# Side-chain swaps in a minibinder against HypA

The target is hydrogenase maturation factor HypA from Synechococcus sp.

Target sequence: MHELSLATALVETALWQAVQAEAQQIVSLKLRLGTWAGVDAEALRFAFSLVQQDTIAASAQLVIESVPAQFRCQTCGQQTPPPLLAACSHCGSDRWQLQQGRELQLQSMEVV

Starting binder: DETYERRGSTVVIIRDPDTGTATVTVAKPLRDPSGKLRITIGKATDPDPEGTAERLIDEIEAEVAADQ

The two are predicted to dock like this:
């Protein structure tokens, strides 16, 4: 399962960081998740609930921050969320580059 | 693997010789007023790991300042 593998990597990263900080418990994890990341947030929460068991993250709260997609015109550099990939309003180009929205990253964690 | 301290953050660089890139992880622990330890983390893969580490540290410092 794609989300199970992602939840495993998330917890492993958090555990490694908690060990380096000599923490006894992970209280919360904040994850940045892009709307274009191809990850179902509810499936990820369920996978996290399984993977966190029997670790120092067992009672940790998973906080997911959604990151909306943003695009940059490859011709003139104008940034906008495209309404269904419309042509650039500044230069007429239809070539867009995704600037954000594919994130899957642990942003922060709280430990004791 | 390379680990060092820089500007109050721990930097880990893992180089991939097949691609010529490195994955950089930066973690900054700070004690908040409640007594909990908050660890702010940045991670990126780039051919220039030292410059990437400085950029990630800059971003973490901005996030920490914004939370105050």
């Amino acid at each position: 399962m794609h989300e199970l593998s992602l939840a495993t990597a998330l917890v492993e990263t958090a555990l490694w960081q908690a060990v380096q900080a000599e923490a006894q418990q992970i209280v919360s994890l904040k994850l940045r998740l892009g709307t274009w990341a191809g990850v179902d947030a509810e499936a990820l929460r369920f996978a996290f609930s399984l993977v966190q068991q029997d670790t120092i993250a067992a009672s940790a709260q998973l906080v997911i921050e959604s990151v909306p997609a943003q695009f940059r015109c490859q011709t003139c550099g104008q940034q906008t969320p495209p309404p269904l990939l419309a042509a650039c309003s500044h230069c007429g180009s239809d070539r867009w580059q995704l600037q954000q929205g594919r994130e899957l990253q642990l942003q922060s964690m709280e430990v004791v | 693997d390379e680990t060092y301290e820089r500007r109050g953050s721990t930097v880990v660089i893992i180089r991939d010789p097949d691609t010529g890139t490195a994955t950089v992880t930066v973690a900054k622990p700070l004690r908040d007023p409640s007594g909990k330890l908050r660890i702010t983390i940045g991670k990126a893969t780039d051919p220039d790991p030292e410059g990437t580490a400085e950029r990630l540290i800059d971003e973490i410092e901005a996030e920490v300042a914004a939370d105050q």

Every structure and binding outcome here comes from prediction, not measurement.

## K36L

The starting design is the first reference, and its Lys36 only grazes target Val27, Glu110, Val111 and Val112. With leucine there, the prediction is about level, so the reference stays. Leu36 rests against target Glu110, apparently adding too little to matter.

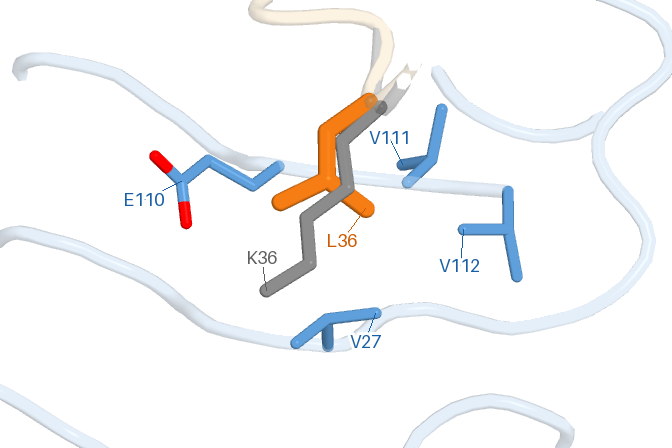
K36L by target Val27, Glu110, Val111 and Val112, with the old side chain gray, the new one orange and target residues blue. Each close-up shows one of several predicted models, with close polar atoms joined by dashes; the description keeps to bonds found in a majority of the models.

## R38D + I41Y

Binder Arg38 forms a salt bridge with target Glu110, while Ile41 packs against target Leu106 and Met109 and shares a backbone hydrogen bond with Gln107. The variant comes out far behind in the prediction and is dropped. It has no reliable pose. Aspartate could repel Glu110 and tyrosine could crowd a hydrophobic site, but their effects can't be separated.

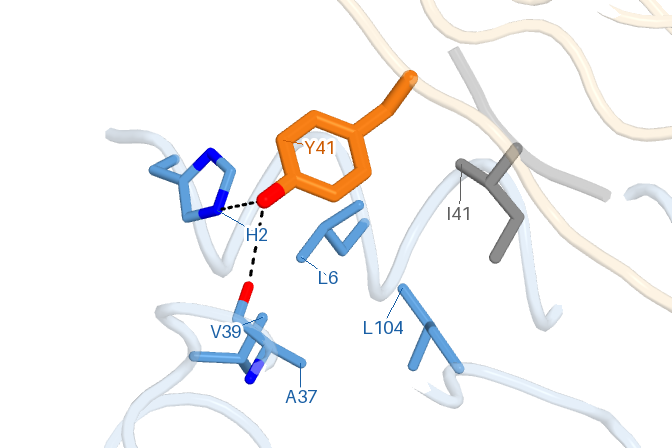
I41Y, with the old binder laid onto the new pose, and target His2, Leu6, Ala37, Val39 and Leu104.

## I41V

This swap removes one carbon from the binder side chain lying against target Leu106 and Met109. The predicted effect is strongly negative, and isoleucine stays. Val41 keeps Leu106 and the backbone bond to target Gln107 but loses Met109, and binder Val12 comes off target Trp16. The site seems to need isoleucine's full reach.

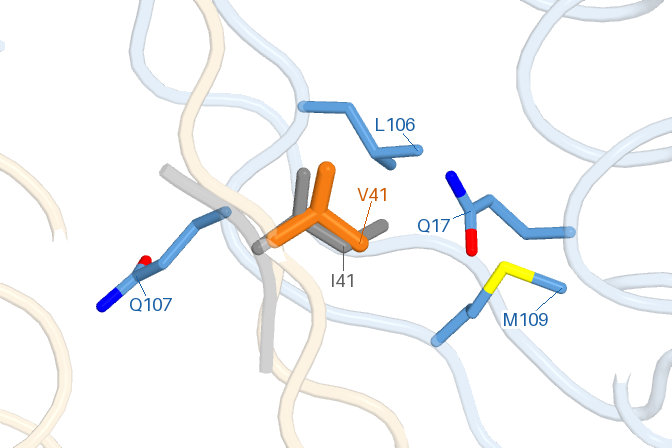
I41V among target Gln17, Leu106, Gln107 and Met109.

## V12I + I39F

Binder Val12 touches target Trp16. Binder Ile39 pairs its backbone with target Met109 and packs against Met109 and Val111. Enlarging both is computed to be very unfavorable, so neither swap is kept. No dependable pose emerges. A ring may be too bulky where the two strands pair, though V12I could also contribute.

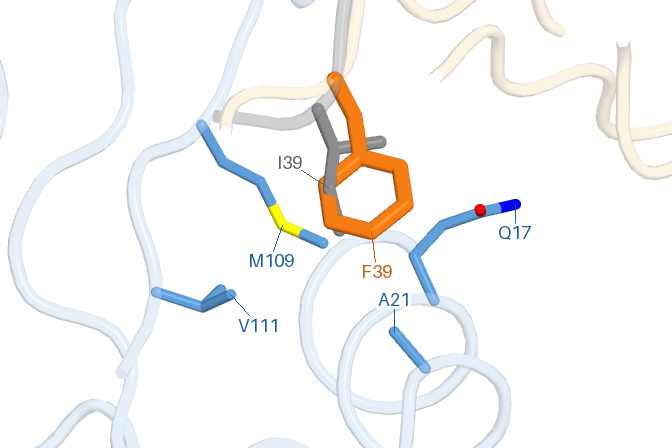
I39F near target Gln17, Ala21, Met109 and Val111.

## V12M + A27D

Both binder positions face a target helix, where Val12 meets Trp16 and Ala27 brushes Gln17. In the prediction this pair lands far behind, leaving the reference unchanged. The binder can't be placed with confidence. One possible cost is partly burying aspartate's charge, but that swap isn't tested alone.

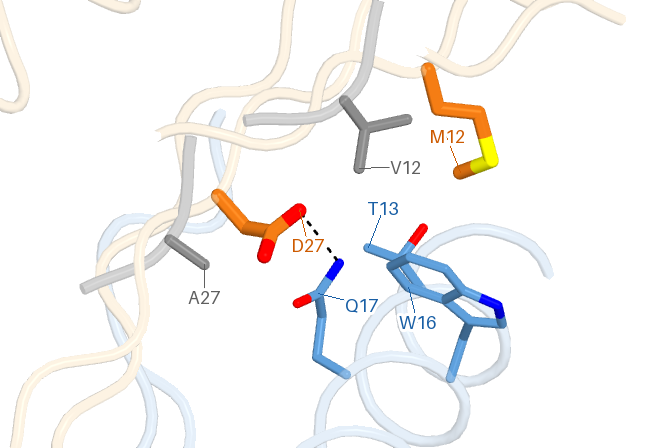
A27D and V12M with target Thr13, Trp16 and Gln17.

## K36F

Phenylalanine replaces the binder lysine that skims target Val27 and Glu110 through Val112. The predicted effect is neutral, and the swap is set aside. The ring does settle against Val27, Glu110 and Val112, so extra contact doesn't automatically improve a design.

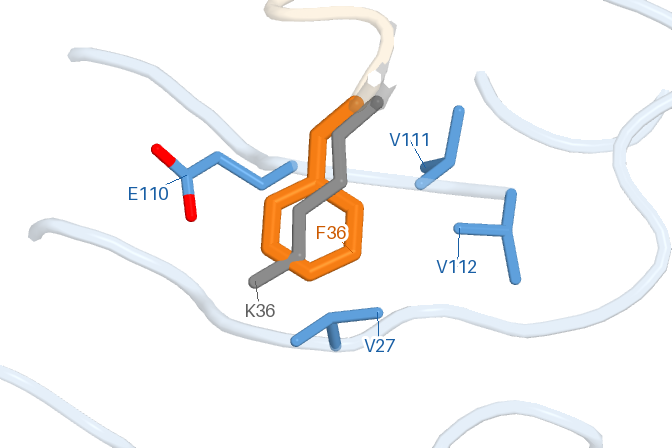
K36F beside target Val27, Glu110, Val111 and Val112.

## I39V + E63H

Binder Ile39 sits against target Met109 and Val111, and Glu63, on the binder's helix, hydrogen-bonds to target Gln107. The combination is computed to be strongly unfavorable and is discarded. There is no trustworthy pose to inspect. Valine may underfill the space beside Met109, but the histidine can't be ruled out.

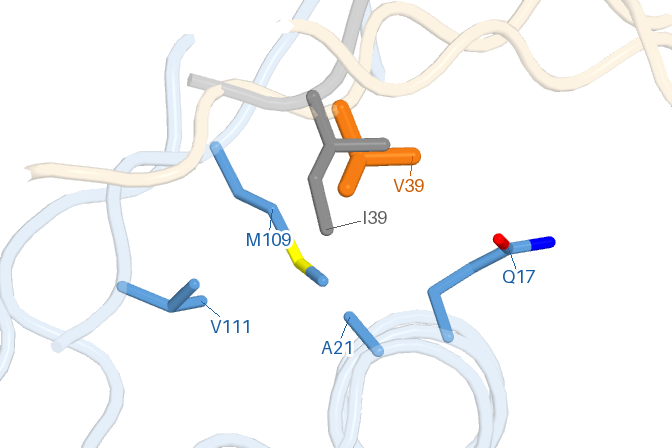
I39V with target Gln17, Ala21, Met109 and Val111.

## T40Y + E63V

Binder Thr40 makes only glancing contact with target Gln107 and Ser108, while binder Glu63 has its hydrogen bond to Gln107. This variant comes out ahead in the prediction and becomes the reference.

Tyr40 now lies against Ser108, and Val63 against Gln107. Binder Arg38 adds packing and a hydrogen bond to Ser108, binder Ile41 reaches target Gln17, and binder Asp32 is no longer close to the like charge of target Glu110. A snugger fit across the site probably outweighs the lost hydrogen bond, though this variant can't divide the credit between the swaps.

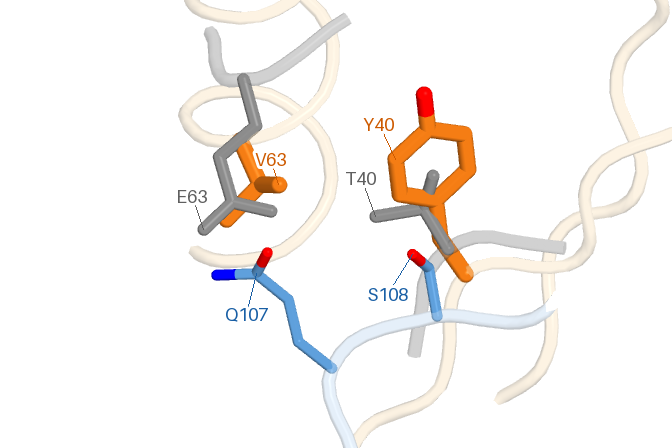
T40Y and E63V with target Gln107 and Ser108.

## E2Y + K36L

Binder Glu2 has no consistent target contact. In this reference, binder Lys36 packs against target Glu110 and forms a salt bridge with it. The predicted effect is slightly positive, and both swaps carry forward.

Tyr2 also finds no steady partner, and Leu36 keeps the packing without the charge. Binder Arg38 gains packing against Glu110 and loses its hydrogen bond to target Ser108. These contacts don't clearly explain the small gain, and K36L alone is neutral in the starting design.

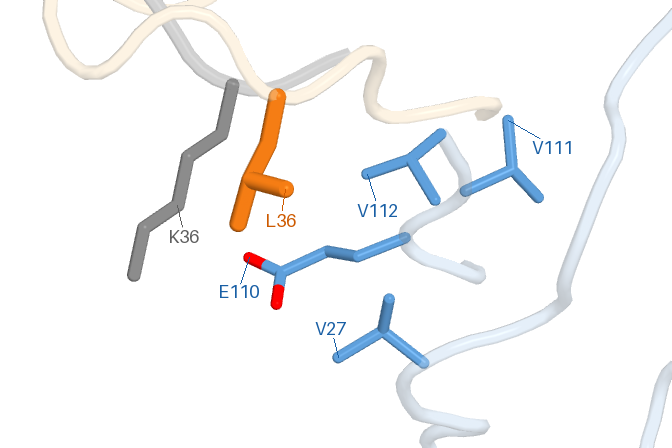
K36L alongside target Val27, Glu110, Val111 and Val112.

## R38E + K43I

Binder Arg38 lies against target Glu110 in a salt bridge, and binder Lys43 hydrogen-bonds to target Thr13. The variant falls far behind in the prediction, so both original residues stay.

Glu38 hydrogen-bonds to target Ser108 but puts a negative charge against Glu110, and Ile43 hardly reaches Thr13. A new salt bridge from binder Asp67 to target Lys30 doesn't compensate. Repulsion is a likely cause and would fit the R38D variant too, although both carry a second swap.

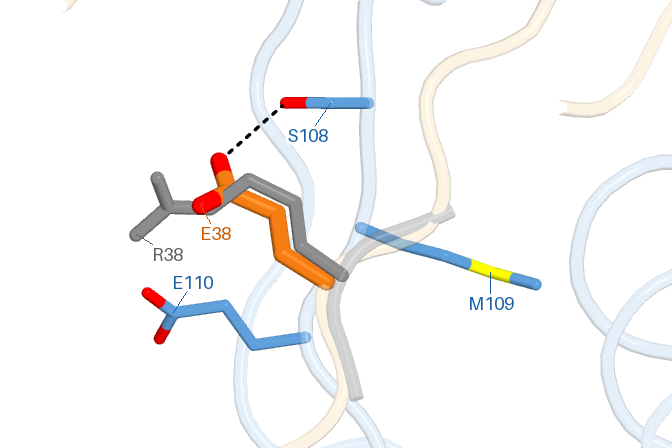
R38E next to target Ser108, Met109 and Glu110.

## L37Y + Y40N

Binder Leu37 meets target Val111 through packing and a backbone hydrogen bond, while binder Tyr40 covers target Ser108. Together the swaps are computed to be highly unfavorable, and the reference stands.

Tyr37 keeps both Val111 contacts, packs against target Ala21 and hydrogen-bonds to its backbone. Binder Leu36 picks up target Val27 and Val112. However, Asn40 only grazes the target, and binder Arg38, Ile41 and Val63 lose their packing against target Glu110, Gln17 and Gln107, respectively. Gains at one end of the strand seem outweighed by loosening along the rest.

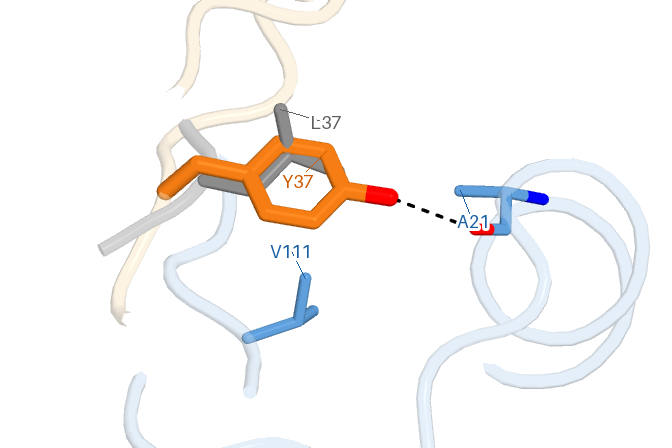
L37Y with target Ala21 and Val111.

## V63E

Binder Val63, which rests against target Gln107, returns to its starting glutamate. The predicted effect is negative, so valine stays. Glu63 both touches Gln107 and hydrogen-bonds to it, yet the cost of stripping water from a carboxylate may exceed that benefit. This single swap suggests that valine accounts for at least part of the gain from T40Y + E63V.

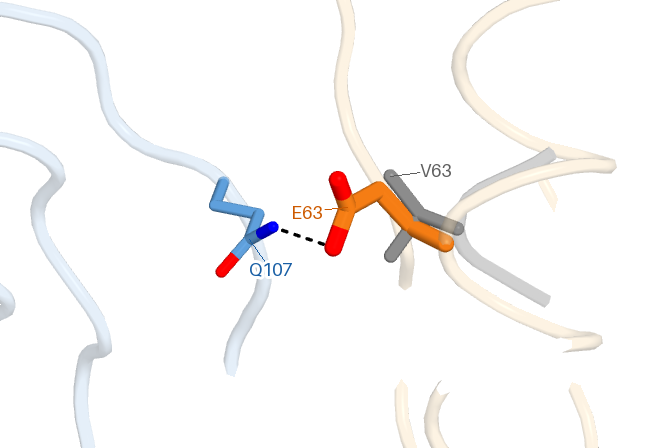
V63E beside target Gln107.

## D32L

In the current reference, binder Asp32 again lies near target Glu110. Leucine is computed to be favorable, making this variant the reference. Leu32 scarcely touches Glu110, and binder Ile39 loses its packing against target Val111, so the benefit probably comes from removing repulsion between two acids.

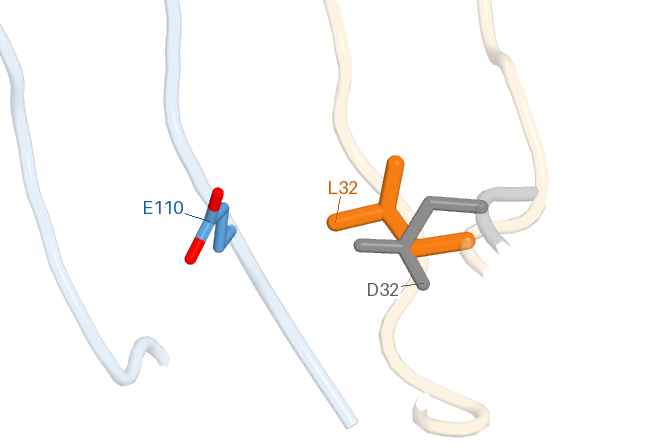
D32L near target Glu110.

## V12M

Methionine replaces binder Val12, which leans on target Trp16. The variant comes out about even in the prediction, and valine is retained. Met12 still meets Trp16, binder Ile39 regains target Val111, and binder Lys43 loses its hydrogen bond to target Thr13. This tolerance points toward A27D as the problem in V12M + A27D, though the backgrounds differ.

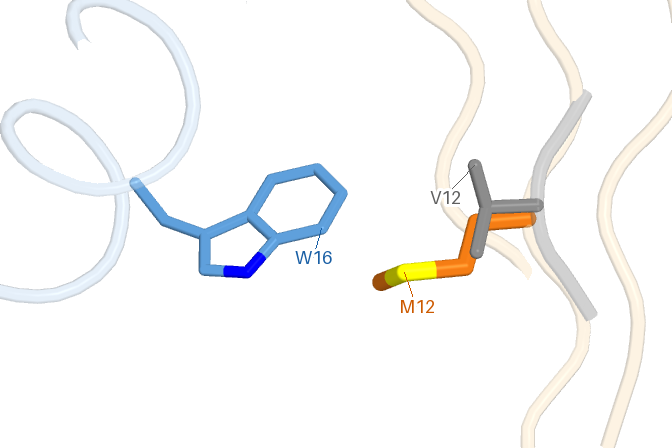
V12M against target Trp16.

## The best design and what HypA wants

The best design carries E2Y + D32L + K36L + T40Y + E63V. It comes out far ahead of the start in the prediction, with a confidently modelled interface.

Final binder: DYTYERRGSTVVIIRDPDTGTATVTVAKPLRLPSGLLRIYIGKATDPDPEGTAERLIDEIEAVVAADQ

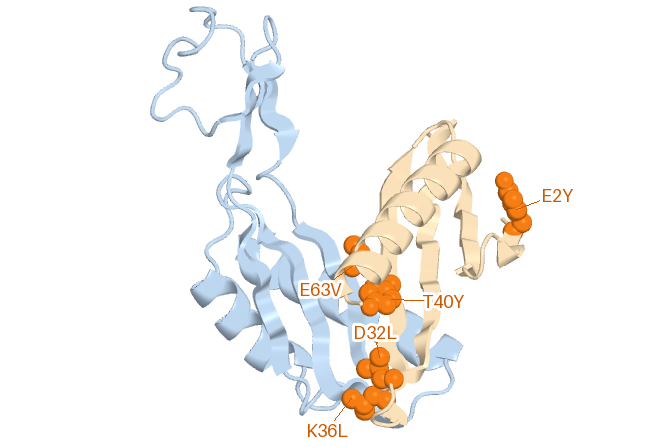
The final complex, with the target pale blue, the binder pale orange and side chains that differ from the start as orange spheres.

The predictions favor a binder strand whose Leu37, Ile39 and Ile41 pair by backbone hydrogen bonds with target Val111, Met109 and Gln107, while their branched hydrophobic side chains supply packing. The evidence is clearest at binder position 41, where even valine appears too short. Variants with aromatics at any of the three, or valine at 39, fall far behind, though each includes another swap.

Around target Glu110, the predictions favor binder Arg38 for the salt bridge and an uncharged residue such as leucine at 32. They prefer valine to glutamate at binder position 63, facing target Gln107. Binder Tyr40 over target Ser108 and binder Lys43 by target Thr13 look worth keeping, although neither is tested alone. Binder position 36 is permissive, and 12 accepts methionine. The main things to avoid are resizing the strand's hydrophobic anchors and placing acids near target Glu110, Gln107 or, less certainly, Gln17.